# A nanobody against a LacI family transcriptional regulator-like protein from Kuravirus

Target sequence: MLRKRLGEDNISMKYYLIEYKSRFWTDAYNVVASCKKEVVDGENPIEATQKLEQSCKDAGCSYELIDIKEVS

Starting nanobody, numbered sequentially along the chain: QVQLVESGGRLVQTGGSLRLSCAASGDTFSIRIMGWFRQAPGKEREFVAAISTITDTPYYADSVAGRFTISRDNAKNTVALQMNSLKPEDTAIYYCAAFTSSEDRDSETYWGQGTQVTVSS

This is the structural model for those sequences.
């Protein structure tokens, strides 16, 4: 059995509630914007926000951090 | 676009105290988090403490909680790390870090050059 249980290697991980703004340009002159909140795990707040930004980039959206709180 | 300058690292005795400072310059109003990481010889860089520039909420690694205090002077774009009850295992190069975020640019993490803290027995 080679699979590890979820979370066993994450003893030092924390959870962060991140409020952020995300934008998607539909063309050179038009943008759709939304404000969102998401819980993201990380070893520290910078890592957590970097992970969320990467997810936004992967979805073709911008990322602007508005607020971050540790929730665990 | 952001420059970070650390100061305050030096040799101290076990049980002593030390205050580090980091001044940010350049495009500072895009900075959303400032903080400290450290790297001891032969170890990976590890998180020490951070503070939100928006809410002034501090965050600490478990290994320093209760001994270290992070604080910020928004008017000067300066973050400080008060280190009390220092132990030999706190010996490391301490790096200031700043995470920027804005509408029209990708987020970025900036690093200072580091300041050496040595805690002797």
């Amino acid at each position: 059995m080679l699979r590890k249980r979820l979370g066993e290697d994450n003893i030092s991980m924390k959870y962060y509630l991140i409020e952020y703004k995300s934008r998607f340009w539909t063309d050179a002159y038009n943008v759709v914007a939304s404000c969102k909140k998401e819980v993201v795990d990380g070893e520290n707040p910078i890592e957590a926000t970097q992970k969320l930004e990467q997810s936004c980039k992967d979805a073709g959206c911008s990322y602007e951090l508005i607020d971050i709180k540790e929730v665990s | 676009q952001v420059q970070l300058v650390e100061s305050g690292g030096r040799l101290v005795q076990t049980g002593g105290s030390l205050r580090l400072s980091c001044a940010a310059s350049g495009d500072t109003f895009s900075i959303r988090i400032m903080g400290w990481f450290r790297q001891a010889p032969g170890k990976e860089r590890e998180f020490v403490a951070a503070i939100s520039t928006i809410t002034d909420t501090p965050y600490y690694a478990d290994s320093v909680a209760g001994r270290f205090t992070i604080s910020r002077d928004n008017a000067k774009n300066t973050v400080a790390l008060q280190m009390n009850s220092l132990k030999p295992e706190d010996t490391a190069i301490y790096y200031c870090a700043a995470f920027t975020s804005s509408e029209d640019r990708d987020s970025e993490t900036y690093w200072g050059q580091g300041t050496q803290v040595t805690v002797s027995s």

All complexes here were modeled, and the binding outcomes drawn from them are predictions rather than measurements.

## CDR3 and neighboring CDR1

The first step was S107L in CDR3, and predicted binding strength seemed lower than for the starting design. Binder S107 had hydrogen-bonded to target E53 through both its side chain and its backbone. Leucine has no hydroxyl to offer that carboxylate and needs more room, though the variant could not be placed reliably enough to tell which mattered.

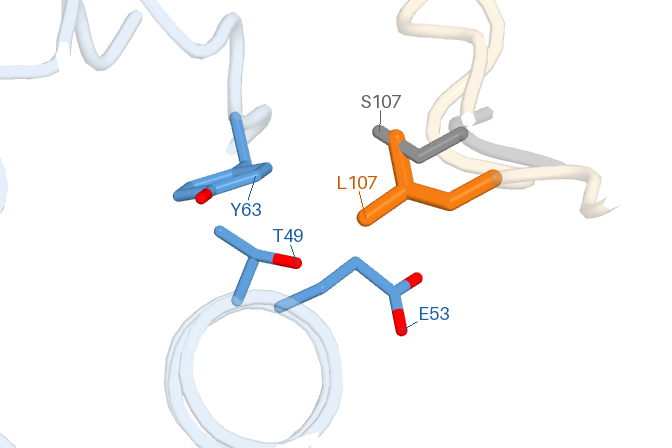
Binder substitution S107L near target T49, E53 and Y63, with the old side chain gray, the new one orange and target residues blue. These views use one predicted model apiece and draw its polar contacts as dashes; the text follows the consensus of the predictions, so the two can differ.

With E103K, also in CDR3, predicted affinity was neither gained nor lost. Binder E103 had formed a salt bridge with target R23 while lying close to the like-charged target E64. Lysine kept only the packing against R23, so the lost attraction and the relieved repulsion may have canceled. The starting design remained the current lead.

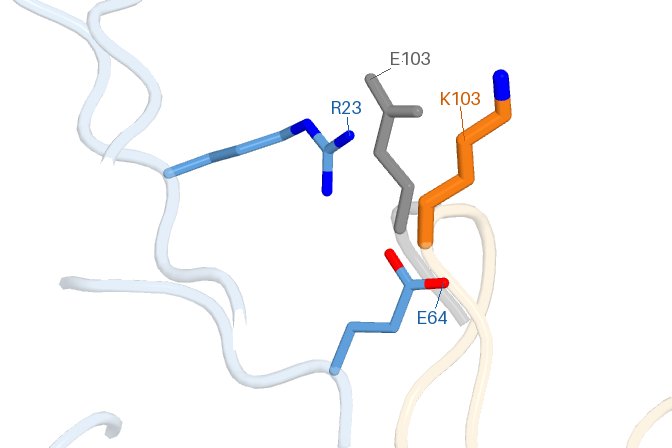
Binder substitution E103K beside target R23 and E64.

In the S107G variant, the binder's modeled hold on the target was about unchanged. Its binding geometry was uncertain, but glycine cannot make serine's side-chain bond to target E53. That bond therefore seemed dispensable, and leucine's bulk the likelier problem. Serine was retained.

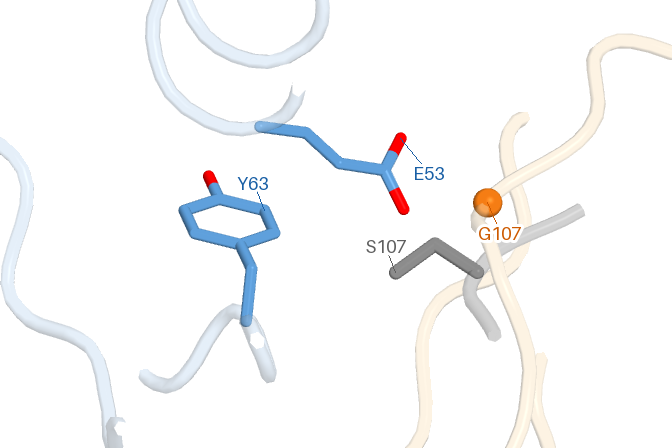
Binder substitution S107G near target E53 and Y63.

The CDR3 combination S101P, S102D and S107T was predicted to bind worse than the current lead, with no dependable pose. Binder S101 had packed against target L65 and hydrogen-bonded to its backbone, while S102 only grazed target Y63 and E64. Proline removes hydrogen-bond donors, aspartate could repel E64, and threonine adds a branch beside target E53. None could be singled out.

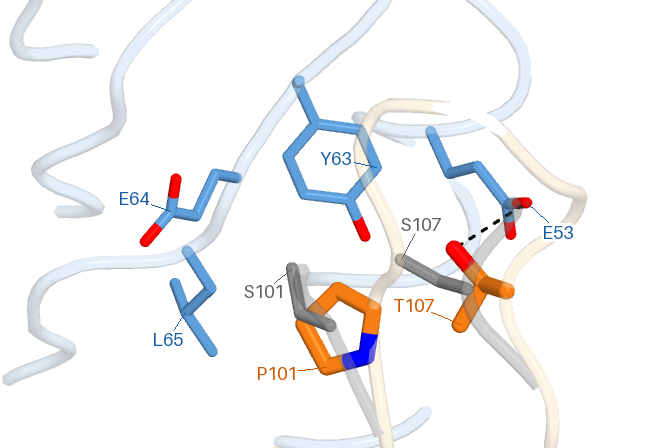
Binder substitutions S101P and S107T with target E53, Y63, E64 and L65.

Next came F99I in CDR3, which lowered predicted affinity relative to the current lead. Binder F99 had rested on target I46, T49 and L65, a largely nonpolar patch joining helix and strand. The new contacts were unresolved, but the smaller, branched isoleucine probably could not cover the patch as the ring had.

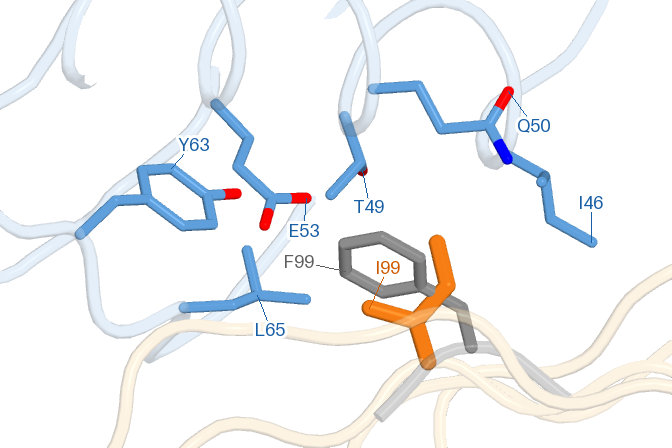
Binder substitution F99I among target I46, T49, Q50, E53, Y63 and L65.

For I33V in CDR1, computed binding strength seemed below the current lead's. Binder I33 had packed against target P45, I46 and L65. Valine is one carbon shorter and may have left a gap in this arrangement, although the model gave no trustworthy view of it.

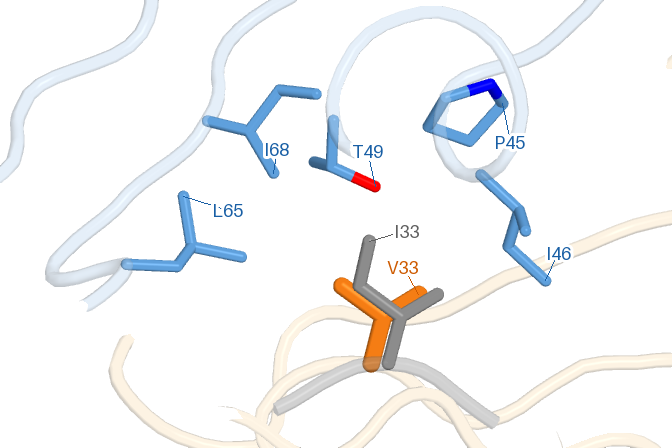
Binder substitution I33V near target P45, I46, T49, L65 and I68.

As a result of S107F, predicted affinity was lost. No clear pose emerged to replace serine's hydrogen bonds with target E53. Together with leucine and glycine, the result suggested little room at this position.

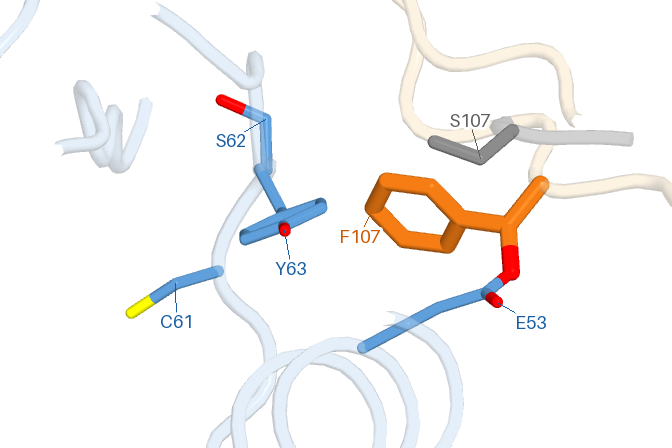
Binder substitution S107F near target E53, C61, S62 and Y63.

## CDR2 and CDR3 along the target's strand and helix

In the variant carrying S52T, T55Y and T57N, all in CDR2, the predicted hold was stronger. Binder S52 and T57 had made no consistent contact, and T55 had only skimmed target D67. Now Y55 packed against D67, T52 brushed target D67 and I68, and N57 lightly reached both of those and target K69. Broader coverage of this strand plausibly helped, though the credit could not be divided. All three were carried forward in the new lead.

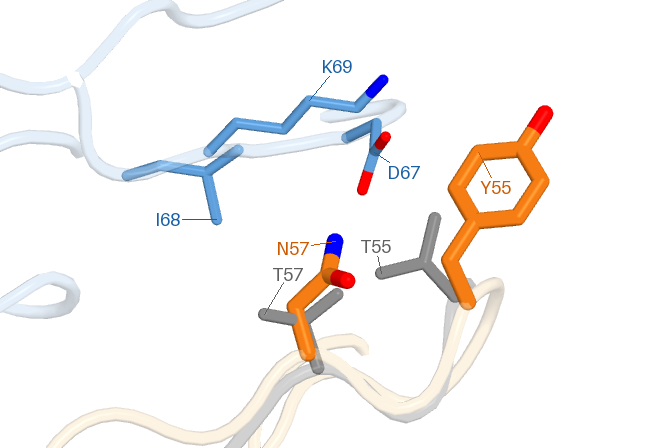
Binder substitutions T55Y and T57N along target D67, I68 and K69.

Set against the current lead, S107R came out far worse in prediction. Arginine might in principle pair with target E53, serine's hydrogen-bond partner, but the complex was too uncertain to show any such bridge. Complementary charge apparently could not make up for excess size.

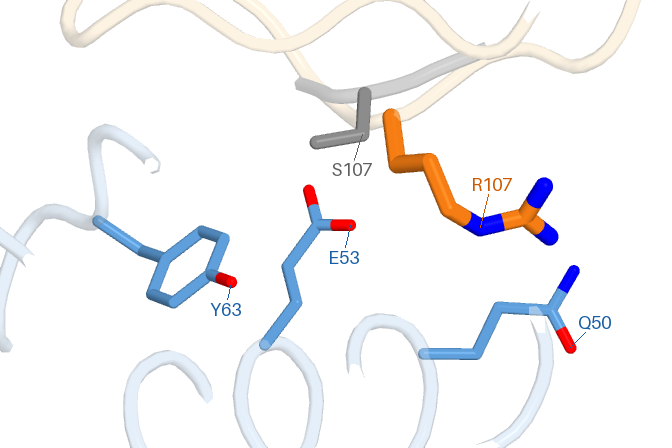
Binder substitution S107R near target Q50, E53 and Y63.

The next step combined R32K in CDR1, Y59W in CDR2 and D106I in CDR3, and predicted affinity fell sharply. Binder R32 had bridged to target E64 and hydrogen-bonded to the backbone of target L65. Binder Y59 had packed on target Y16, P45, K69 and E70, with a hydrogen bond to the I68 backbone. Binder D106, though near the acidic target E53, had paired with target K57. Lysine offers fewer hydrogen bonds, tryptophan is bulkier and isoleucine is uncharged, but the cause stayed open and the pose undefined.

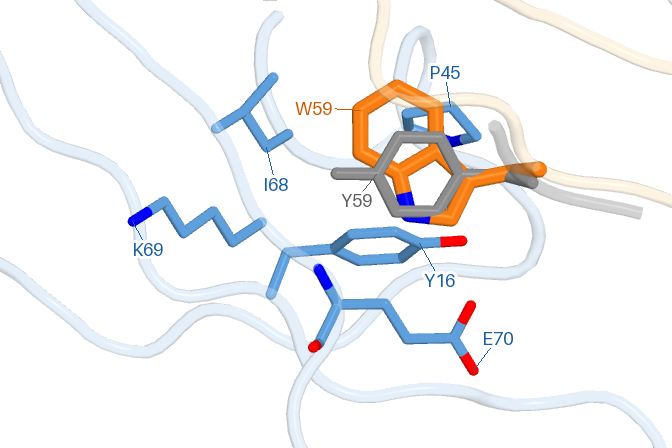
Binder substitution Y59W among target Y16, P45, I68, K69 and E70.

For E103L, predicted binding strength seemed far higher than for the current lead. Leucine gave up the salt bridge to target R23 and the repulsion from target E64. It kept a backbone hydrogen bond to R23 and packed across target K21, S22, R23, S62, Y63 and E64. Binder D104 took over the R23 salt bridge, while binder D106 lost its packing on target K57.

Lysine had also removed the acid without benefit, so the gain probably came largely from nonpolar packing. Even charged residues offer hydrocarbon stems for a leucine to lie against. This variant became the current lead.

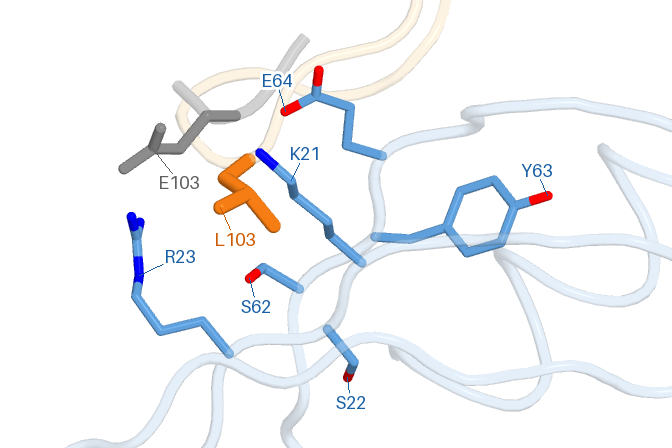
Binder substitution E103L among target K21, S22, R23, S62, Y63 and E64.

As a result of Y59L, a great deal of predicted affinity was gained, and the substitution was kept. Leucine preserved tyrosine's packing on target Y16, P45, I68, K69 and E70, but lost the hydrogen bonds to the backbone of I68 and K69. Binder T52 gained packing on target D67. Meanwhile, binder I33 left target P45 and I46, binder N57 lost a hydrogen bond to D67, and binder D62 approached the like-charged E70. A smaller side chain may have let the binder settle differently, but these contacts did not explain so large a gain.

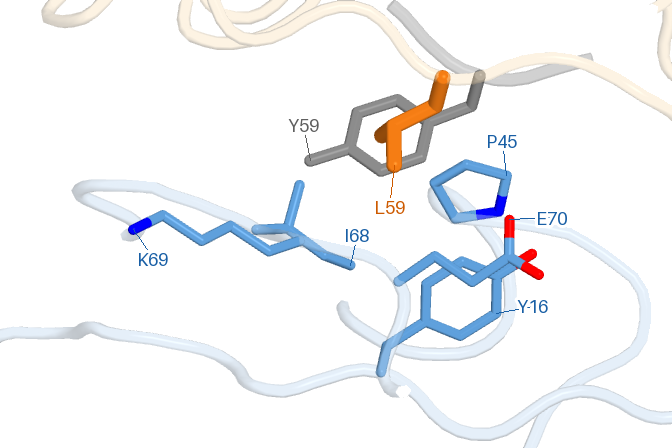
Binder substitution Y59L among target Y16, P45, I68, K69 and E70.

## CDR1 and the surrounding loops

With I33V made on the current lead, the modeled hold was essentially unchanged. Binder I33 had by now packed only on target L65, and valine just skimmed L65 and I68. Binder T52 and Y55 gained packing on target I68 and I66, respectively. Shortening residue 33 perhaps cost less than before because it now carried less of the interface. Isoleucine stayed.

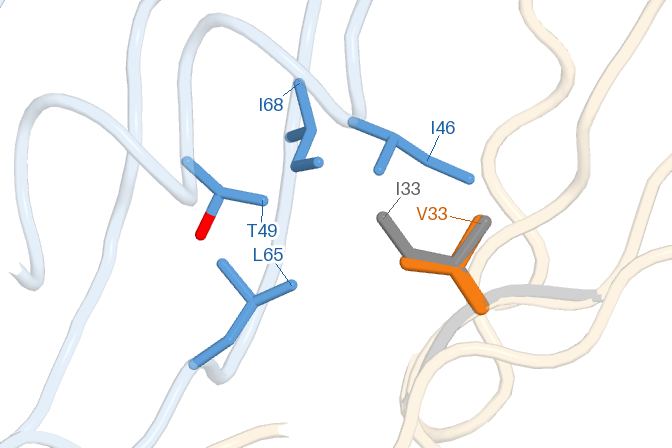
Binder substitution I33V near target I46, T49, L65 and I68.

Together, T52I, L103D and S107D were predicted to bind far worse than the current lead, and gave no credible pose. Isoleucine removed the hydroxyl from a residue that had hydrogen-bonded to target D67. The aspartates replaced leucine's broad packing with a charge near target E64, and put another beside target E53. Repulsion was a plausible cause, though no substitution was isolated.

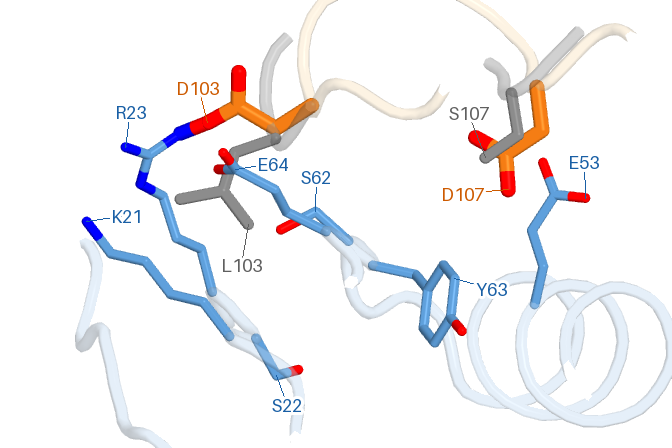
Binder substitutions L103D and S107D with target K21, S22, R23, E53, S62, Y63 and E64.

Then came Y55F, A97V and D104L, which neither raised nor lowered predicted affinity appreciably. Binder F55 kept the packing on target D67 and added target I66. In CDR3, V97 packed on target I46, which alanine had scarcely reached, while L104 gave up the salt bridge to target R23. Added packing may have offset the lost charge pair. None was carried forward.

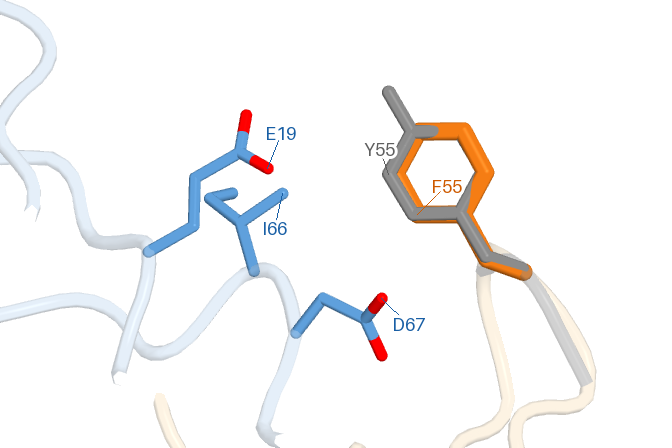
Binder substitution Y55F near target E19, I66 and D67.

For S101L, predicted binding strength seemed far below the current lead's. Leucine packed on target Y63, E64 and L65 but lost serine's hydrogen bond to the L65 backbone. Binder R32 also lost its E64 salt bridge and its own bond to that backbone, and binder T52 no longer packed on target D67. The larger side chain appeared to disrupt a polar network worth more than the added packing.

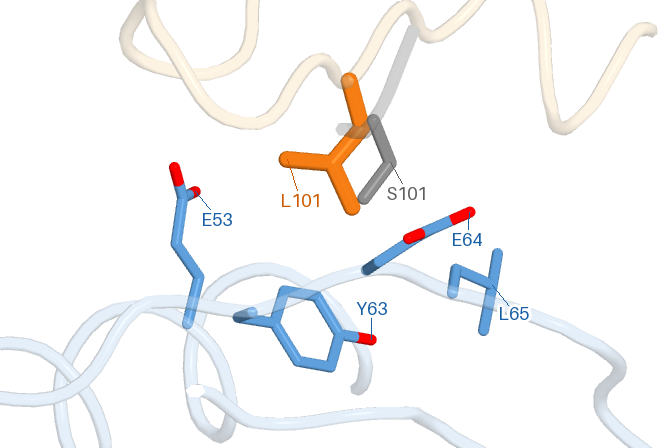
Binder substitution S101L near target E53, Y63, E64 and L65.

## What the target wants

The best design overall carried S52T, T55Y, T57N, Y59L and E103L. It had a confidently modeled interface and was predicted to bind far better than the start.

Final sequence: QVQLVESGGRLVQTGGSLRLSCAASGDTFSIRIMGWFRQAPGKEREFVAAITTIYDNPLYADSVAGRFTISRDNAKNTVALQMNSLKPEDTAIYYCAAFTSSLDRDSETYWGQGTQVTVSS

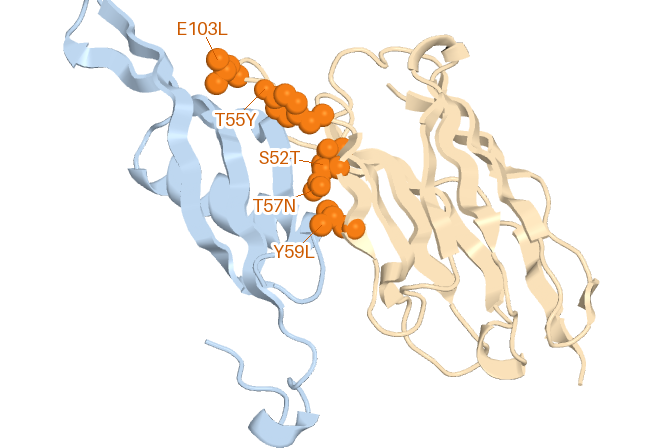
The final complex, with the target pale blue, the binder pale orange and side chains that differ from the start as orange spheres.

The predictions favored leucine at two binder positions: 103, lying across target R23 and its neighbors, and 59, against target Y16, P45 and I68 to E70. They preferred phenylalanine to isoleucine at binder 99, over target I46, T49 and L65. Framework F37 and F47 packed around target N44 to I46 but were never varied. In CDR2, T52, Y55 and N57 were favored as a group along target D67 and I68.

The models also favored keeping a small hydrogen-bonding serine at binder 101, with R32 nearby, both engaging the target L65 backbone. Binder 107 did best as serine or glycine beside target E53. Bulky side chains at 101 or 107 were the clearest things to avoid, with new acids near target E53 or E64 a less certain hazard.